The target, bacterial holo-[acyl-carrier-protein] synthase: MAIYGVGIDLIRVERIRELFNKSPEKAMKRLFTGQECDYCLKKRDPAPCFAMRFSAKEAFAKALGTGIGKDVGWKDVEVVPDNLGKPEIRLSKKLREYCLQHGIISWHLSLTDDGEYGAALVVLEKREEKD

The starting binder, a nanobody: QVQLVESGGGLVQAGGSLRLSCAASESISSFLMMGWFRQAPGPEREFVATISTKDDSTYYRNSVKGRFTISRDNAKNTVYLQMNNMKPEDTAVYYCAAAGKGGRRGGFEWAYWGQGTQVTVSS

In silico complex, binder last:
């Protein structure tokens, strides 16, 4: 296994509060999936939850080297808990196909926060080739 | 100091309708969003609907979309949840909440909650 790319993103939770204070509807419709909204809105303070999702999407795009835009949209990267509660990345069909076409076969996520800041790390693994 | 009081709960037959009201002790325009949550028997409270106080845009949990409508009346400082075509799985205690008034974290936080109103849907 070889590494295709690594992305890290640091975010102030307050940036998410500011974004929602300007327009909650715009933030939710543009940046987050329905599952992410349902999960985060259950929390008494949803902002750290949304900040982690935002940061994960940024970190993924950095690991790809593309940034958020034409090839990677905000909703193409979804963060959901697995059966043990561990956050993991799920990709839209479009982005998953894009990754496979570029030899990316797996993606790993780590999240942390301290209430004021959050960070996301993404590692993309690629298939090794003999050349 | 901010108080939210729900009313309109009760017993309804499946397929029926109820309207919940949430009266706020101060102007609801001072909050970022108003929302409805519910808790059935079991550990998890779930989000139901929100309305932005800036532009009245709404967001609904998928399972209630098309059946429930959130609205507000600024003159009465009241938020409503109109629940139509009700189903037994809608049975829960419904809570009103408000977000966006300044607190220790500022802005976006569900800082104020009502005491809840019971809604029971019989088959």
């Amino acid at each position: 296994m070889a590494i295709y790319g690594v992305g890290i993103d640091l975010i102030r939770v307050e940036r998410i509060r500011e974004l929602f204070n300007k327009s909650p509807e715009k933030a939710m419709k543009r940046l987050f999936t329905g599952q992410e909204c349902d999960y985060c809105l259950k929390k008494r303070d949803p902002a750290p939850c949304f900040a982690m999702r935002f940061s994960a999407k940024e970190a993924f795009a950095k690991a790809l080297g593309t940034g958020i835009g034409k090839d990677v949209g905000w909703k193409d990267v979804e963060v959901v808990p697995d059966n043990l509660g561990k956050p993991e990345i799920r990709l839209s069909k479009k982005l998953r196909e894009y990754c496979l076409q570029h030899g990316i076969i797996s993606w790993h996520l780590s999240l942390t926060d301290d209430g004021e800041y959050g960070a996301a790390l993404v590692v993309l693994e690629k298939r090794e080739e003999k050349d | 100091q901010v108080q939210l009081v729900e009313s309109g709960g009760g017993l309804v037959q499946a397929g029926g309708s109820l309207r919940l009201s949430c009266a706020a002790s101060e102007s609801i325009s001072s909050f970022l969003m108003m929302g409805w949550f519910r808790q059935a028997p079991g550990p998890e409270r779930e989000f139901v609907a929100t309305i932005s106080t800036k532009d009245d845009s709404t967001y609904y949990r998928n399972s209630v979309k098309g059946r429930f409508t959130i609205s507000r009346d600024n003159a009465k400082n009241t938020v409503y949840l109109q629940m139509n075509n009700m189903k037994p799985e809608d049975t829960a205690v419904y809570y009103c909440a408000a977000a966006g008034k300044g607190g220790r974290r500022g802005g976006f936080e569900w800082a104020y909650w009502g005491q809840g109103t019971q809604v029971t849907v019989s088959s």

The site is a largely helical patch between target Arg17 and Ala47, where Phe20, Pro24, Met28, Leu41 and Pro46 lie among many charged residues. Numbering runs sequentially along each chain, not by an antibody scheme. All structures and binding effects here are computed rather than measured. Each round makes mutations in the best binder so far, called the reference.

What does Ser52Asp + Tyr59Gln + Glu109Leu do to the starting design?

The modelled interaction gets much weaker. In the reference, CDR2 Tyr59 rests on target Met28, Cys37 and Leu41, Ser52 grazes target Pro24, and CDR3 Glu109 lies against target Arg44 and Asp45. The variant cannot be placed reliably, so contacts cannot identify the cause.

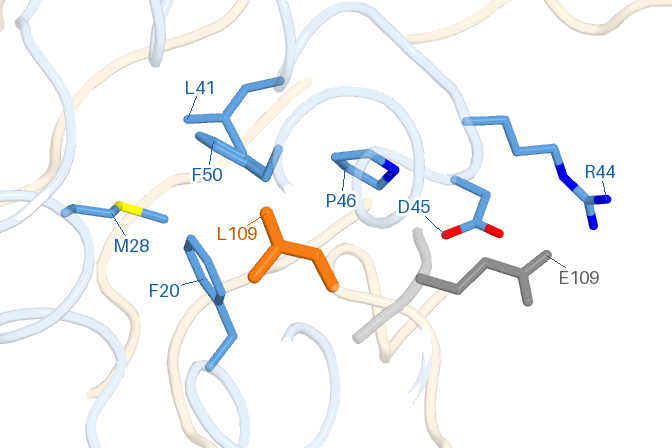
Glu109Leu near target Arg44, Asp45 and Pro46, with the old side chain gray, the new one orange and target residues blue. Dashes in these pictures mark polar contacts in a single prediction; a bond that most other predictions lack is treated as absent in the text.

How does Ser57Asp + Tyr59Leu + Phe108Trp compare?

It is predicted to bind more tightly and becomes the reference. In CDR2, Asp57 stays against target Glu25 and adds salt bridges to Lys26 and Lys29, while binder Leu59 trades target Leu41 for Glu25 and Lys29. Binder Thr50 and the Ile51 backbone gain hydrogen bonds to that same Glu25. CDR3 Trp108 retains only target Phe20 and Ala47 from phenylalanine's contacts. Charge pairing plausibly helps, though no mutation is isolated.

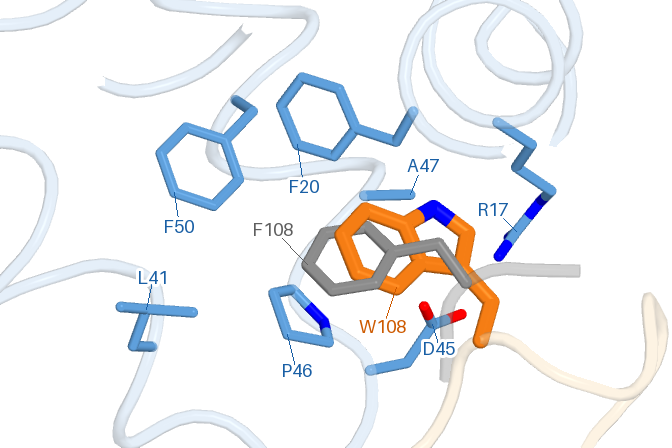
Phe108Trp among target Phe20, Leu41, Pro46 and Ala47.

What follows from Asp57Ser + Glu109Gly?

The pair is expected to reduce affinity. Binder Ser57 hydrogen-bonds to target Ser23 but gives up the lysine salt bridges. Binder Gly109 loses glutamate's bridge to target Arg44 and only skims that loop. Either loss could contribute.

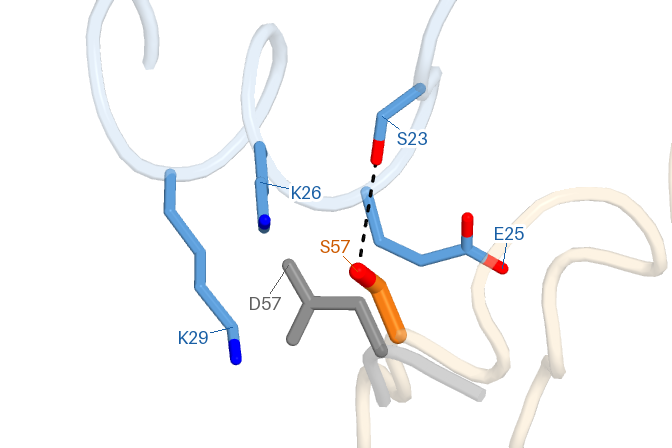
Asp57Ser beside target Ser23, Glu25, Lys26 and Lys29.

Where does Thr58Tyr + Ala99Leu land?

It comes out ahead in the prediction and is carried forward. The contacts do not clearly say why. CDR2 position 58 keeps its backbone hydrogen bond to target Lys29, and CDR3 position 99 has no persistent contact before or after. Elsewhere, binder Met33 reaches target Glu25 and binder Glu109 escapes the like charge of target Asp45, but binder Asp57 loses its bridge to target Lys26.

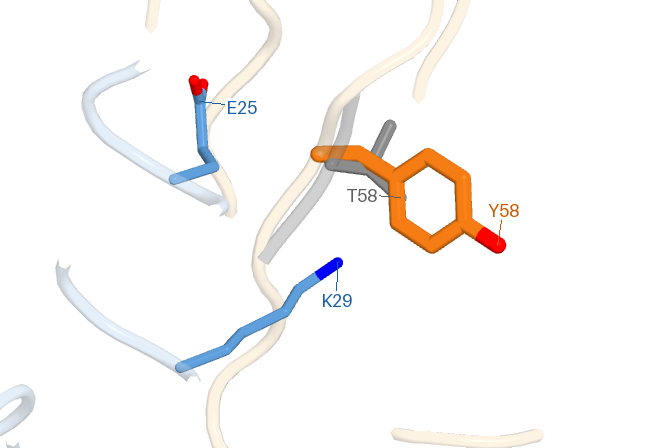
Thr58Tyr with target Glu25 and Lys29.

What happens with Leu32Phe + Met33Lys in CDR1?

The modelled interface deteriorates sharply, leaving no dependable pose. In the reference, Leu32 covers target Asn21 and Pro24, while Met33 covers target Pro24, Glu25 and Met28. A larger ring may crowd this spot, and a partly buried lysine may be costly.

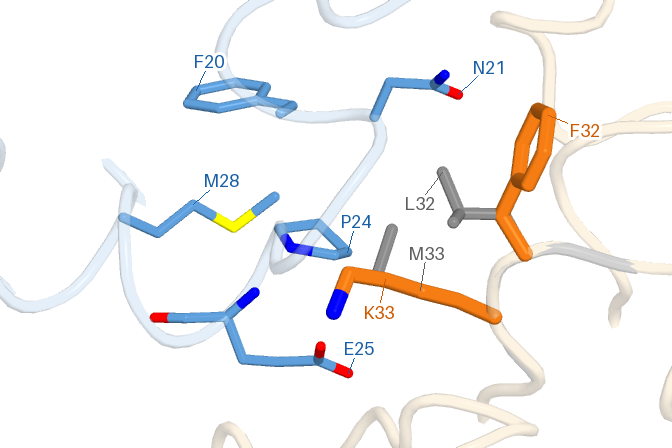
Leu32Phe + Met33Lys laid onto the reference pose, near target Asn21, Pro24, Glu25 and Met28.

And with Leu32Phe + Met33Tyr + Ser52Ala?

Predicted binding is far weaker. The binder shifts: its Phe32 keeps only target Pro24, and its Tyr33 lies on target Met28 and Leu41. Target Glu25 loses its hydrogen bonds to binder positions 50 and 52 and its contact with binder Asp57. Bulkier CDR1 rings may displace CDR2, although the serine's removal could also matter.

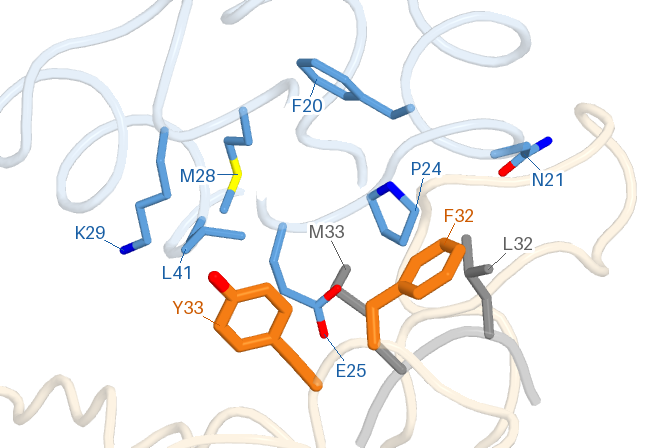
Leu32Phe + Met33Tyr with target Pro24, Glu25, Met28 and Leu41.

How does Tyr58Thr + Glu109Gln fare?

The modelled interaction gets stronger, making this the reference. The restored binder Thr58 keeps the backbone bond to target Lys29. Binder Gln109 replaces a salt bridge to target Arg44 with a hydrogen bond and still lies against Arg44 and Asp45. A neutral amide may suit these oppositely charged neighbours, but its effect cannot be separated from the reversion's.

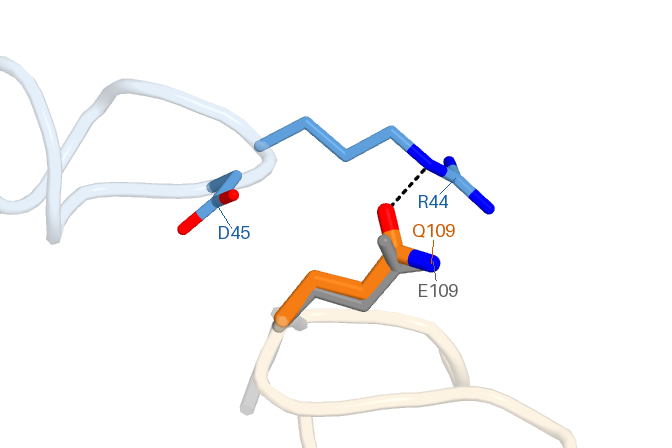
Glu109Gln beside target Arg44 and Asp45.

What is the effect of Trp110Met + Ala111Glu in CDR3?

It is expected to reduce affinity greatly. Binder Trp110 hydrogen-bonds to the backbone of target Leu41 and Arg44 and leans on Pro46, whereas binder Ala111 hardly reaches Arg44. The variant has no trustworthy placement. Methionine lacks the indole's broad face and hydrogen-bond donor, which may be part of the cause.

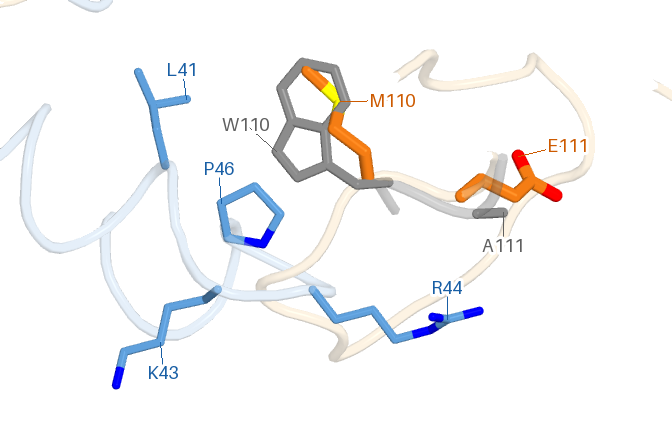
Trp110Met + Ala111Glu laid onto the reference pose, near target Leu41, Arg44 and Pro46.

What does Ile51His + Ser52Lys do in CDR2?

This variant falls far behind in the prediction, with no clear binding position. Both original residues hydrogen-bond to target Glu25 through their backbones, and Ser52 also touches target Pro24. Lysine might seem a natural partner for glutamate, but such a close approach may leave it no room.

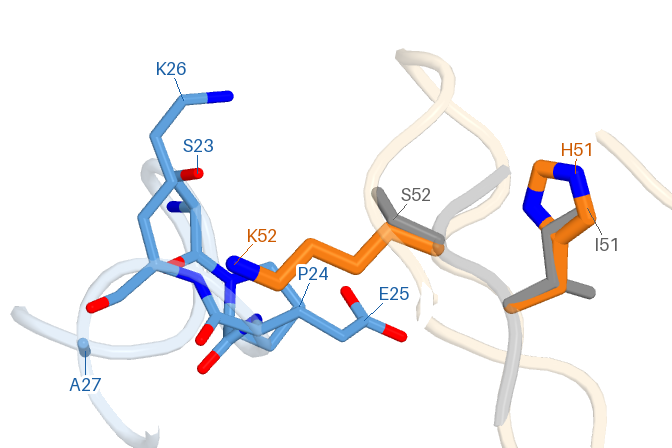
Ile51His + Ser52Lys laid onto the reference pose, near target Pro24, Glu25 and Lys26.

How does the binder respond to Gln109Leu + Trp110Lys?

It is predicted to bind much more weakly, and its pose is uncertain. Leucine cannot reproduce the amide's hydrogen bonding with target Arg44. Lysine removes the ring that sits on target Pro46 and could bring positive charge toward that arginine. Both are plausible costs.

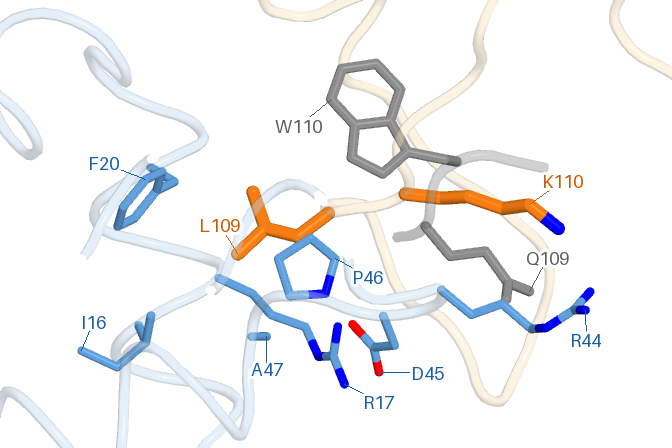
Gln109Leu + Trp110Lys with target Phe20, Arg44, Asp45 and Pro46.

What comes of Leu32Pro + Ser52Tyr?

The modelled interaction weakens greatly. Binder Leu32 and Ser52 both meet target Pro24 in the reference, and the variant finds no convincing fit. Proline may distort CDR1, while tyrosine may be too large where CDR2 approaches the helix.

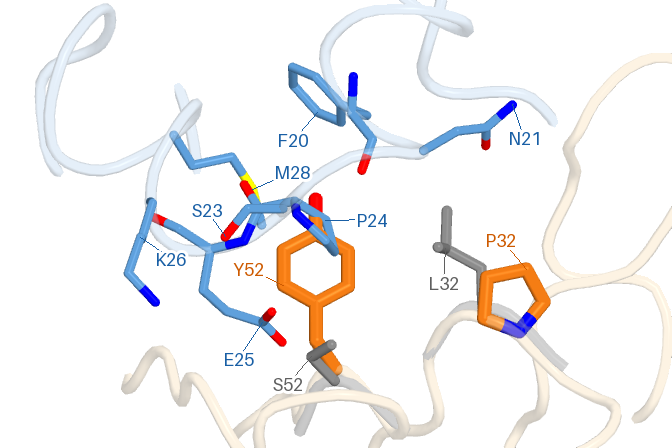
Leu32Pro + Ser52Tyr laid onto the reference pose, near target Asn21, Pro24 and Glu25.

Where does Lys54Glu + Trp108Leu + Ala111Trp stand?

It comes out far behind in the prediction. In the reference, CDR2 Lys54 hydrogen-bonds to the backbone of target Lys22, and binder Trp108 nestles among target Arg17, Phe20, Pro46 and Ala47 while hydrogen-bonding to Asn21. The variant docks differently, with its Glu54 paired to target Arg90, its Trp111 on target Ile105 and its Leu108 making little contact. These new contacts apparently do not make up for the old site.

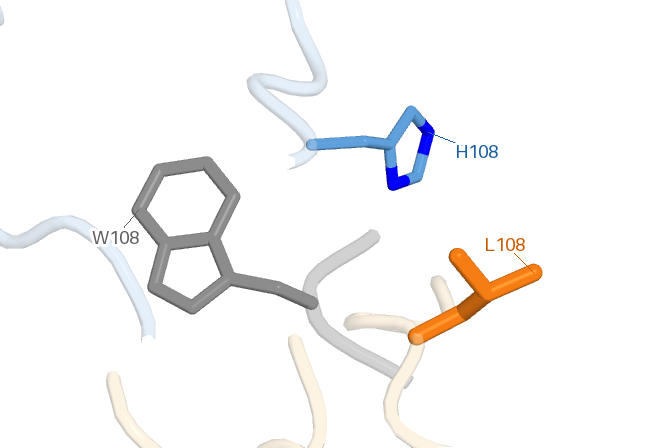
Trp108Leu near the target's His108, with the old binder laid onto the new pose.

What about Met33Phe + Ala111Tyr?

A large drop in affinity is expected. A rigid ring replaces the flexible methionine against target Pro24, Glu25 and Met28, and another replaces the small alanine near target Arg44. Crowding is possible, but there is no reliable pose to confirm it.

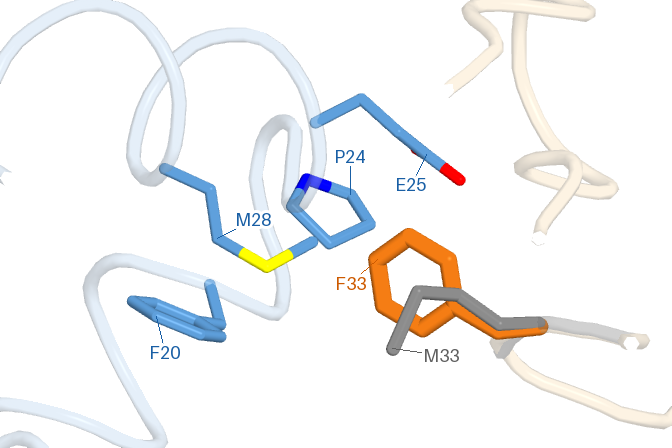
Met33Phe laid onto the reference pose, near target Phe20, Pro24, Glu25 and Met28.

How does Ser52Glu + Thr58Asp turn out?

The modelled interface deteriorates severely, and no credible complex emerges. Binder Ser52 and Thr58 hydrogen-bond through their backbones to target Glu25 and Lys29, respectively. Despite the nearby target lysines, added acids may repel Glu25 and the binder's own Asp55 and Asp57.

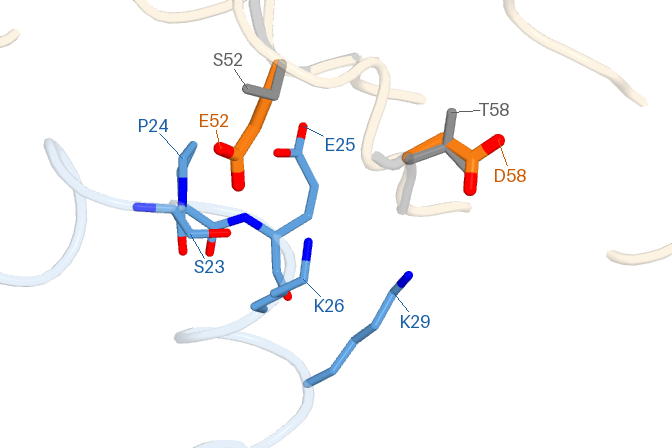
Ser52Glu + Thr58Asp laid onto the reference pose, near target Glu25, Lys26 and Lys29.

What results from Asp57Glu + Lys101Thr + Ala111Ser?

Predicted binding is about the same, and the reference stays. Binder Glu57 keeps the salt bridge to target Lys29 but only rests against Lys26. In CDR3, Thr101 loses a glancing contact with target Asn21, and Ser111 remains marginal. Either acid seems acceptable at binder position 57.

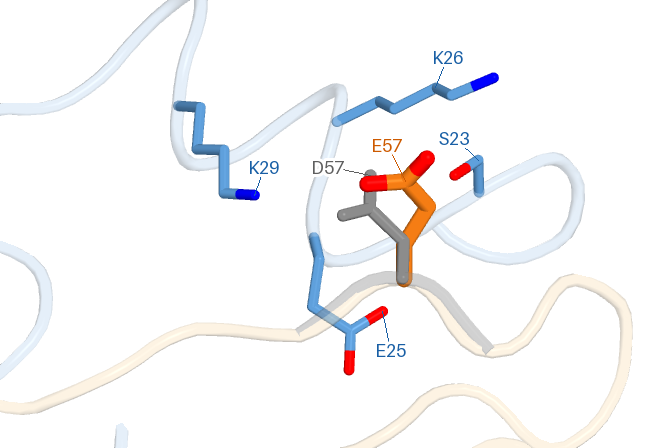
Asp57Glu beside target Glu25, Lys26 and Lys29.

What does Leu32Tyr + Leu59His bring?

The variant is predicted to bind far more weakly and has no well-defined pose. Binder Leu59 fits against target Glu25, Met28, Lys29 and Cys37, where polar histidine may be less suitable. Tyrosine at binder position 32 may also crowd target Asn21 and Pro24.

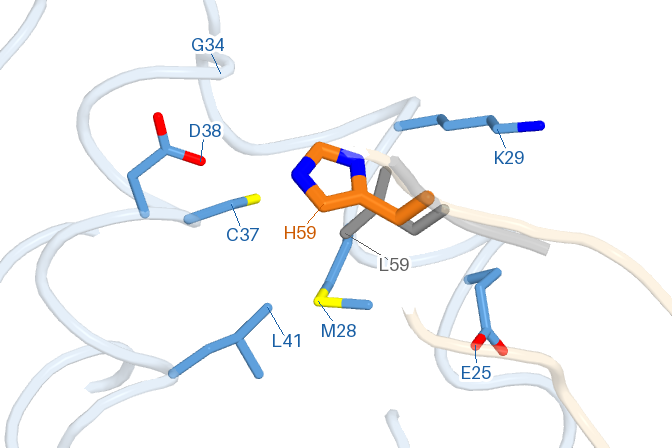
Leu59His among target Met28, Lys29, Cys37 and Leu41.

What happens with Met33His + Trp108His?

The pair is expected to reduce affinity sharply, and the binder moves to another surface. Its His33 now lies on target Arg96 instead of Pro24, Glu25 and Met28. Its His108 leaves the patch around target Phe20 for target Arg90 and Trp107, forming a backbone hydrogen bond with the latter. Two polar rings probably cover the original nonpolar surfaces less well than methionine and tryptophan do.

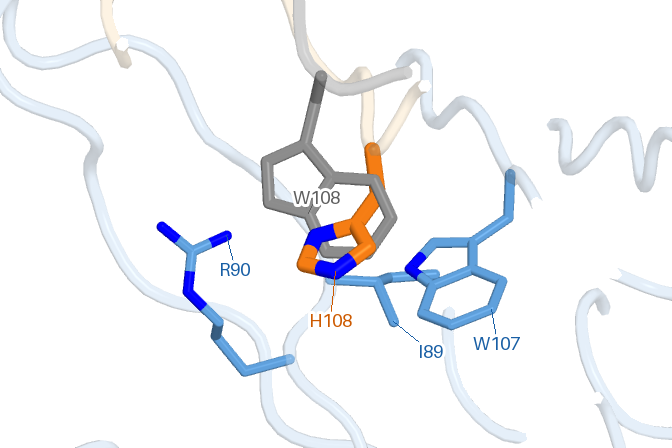
Trp108His near target Ile89, Arg90 and Trp107, with the old binder laid onto the new pose.

How does Leu32Ile + Trp108Phe compare?

The modelled interaction gets weaker. Binder Phe108 touches the same target Arg17, Phe20, Pro46 and Ala47 but cannot donate tryptophan's hydrogen bond to Asn21. Binder Ile32 only brushes the surface leucine covers, and binder Asp57 loses its bridge to target Lys29. Even these conservative mutations appear to loosen the fit.

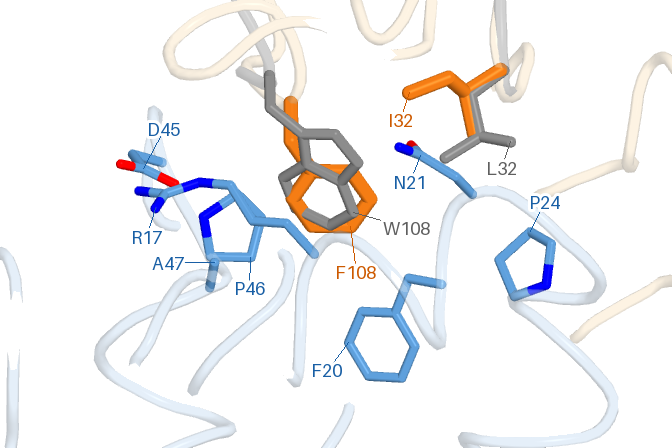
Leu32Ile + Trp108Phe with target Arg17, Phe20, Asn21, Pro24, Pro46 and Ala47.

The best design overall is the reference from the seventh round. It differs from the start by Ser57Asp + Tyr59Leu + Ala99Leu + Phe108Trp + Glu109Gln and is predicted to bind far more tightly, with a confidently modelled interface.

Its sequence: QVQLVESGGGLVQAGGSLRLSCAASESISSFLMMGWFRQAPGPEREFVATISTKDDDTLYRNSVKGRFTISRDNAKNTVYLQMNNMKPEDTAVYYCAALGKGGRRGGWQWAYWGQGTQVTVSS

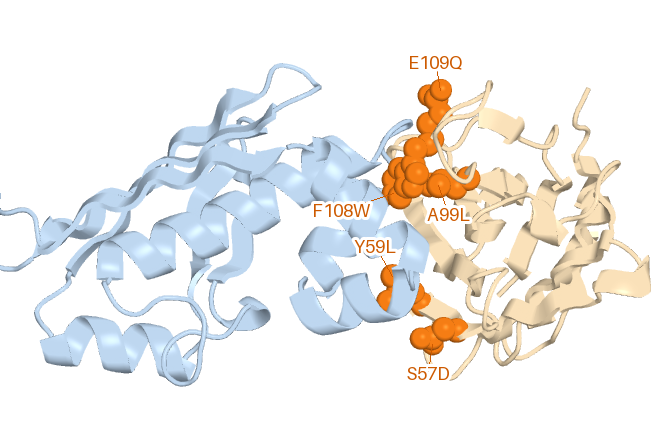
The whole final complex, with the target pale blue, the binder pale orange and the side chains that differ from the start as orange spheres.

Against this target, the predictions favor two CDR3 tryptophans that both cover surface and form hydrogen bonds. Binder Trp108 lies among target Arg17, Phe20, Pro46 and Ala47 and bonds to Asn21, while binder Trp110 rests on target Pro46 and bonds to the backbone of Leu41 and Arg44. Between them, neutral, polar Gln109 appears to suit target Arg44 and Asp45. Binder Leu99 also reaches target Pro46 in the final model, though its contribution is unclear.

Along the target helix carrying Glu25, the predictions favor nonpolar, nonaromatic Leu32 and Met33 in CDR1. In CDR2 they favor a small Ser52 where the backbone meets target Glu25, an acid at position 57 facing target Lys26 and Lys29, and a nonpolar Leu59 against target Met28 and Cys37.

The predictions disfavor rings at binder positions 32 and 33, bulk or charge at 52 and 111, polar replacements at 59, and the loss of either CDR3 tryptophan at 108 or 110. Every round combines mutations, so each of these preferences is inferred from the pattern across variants.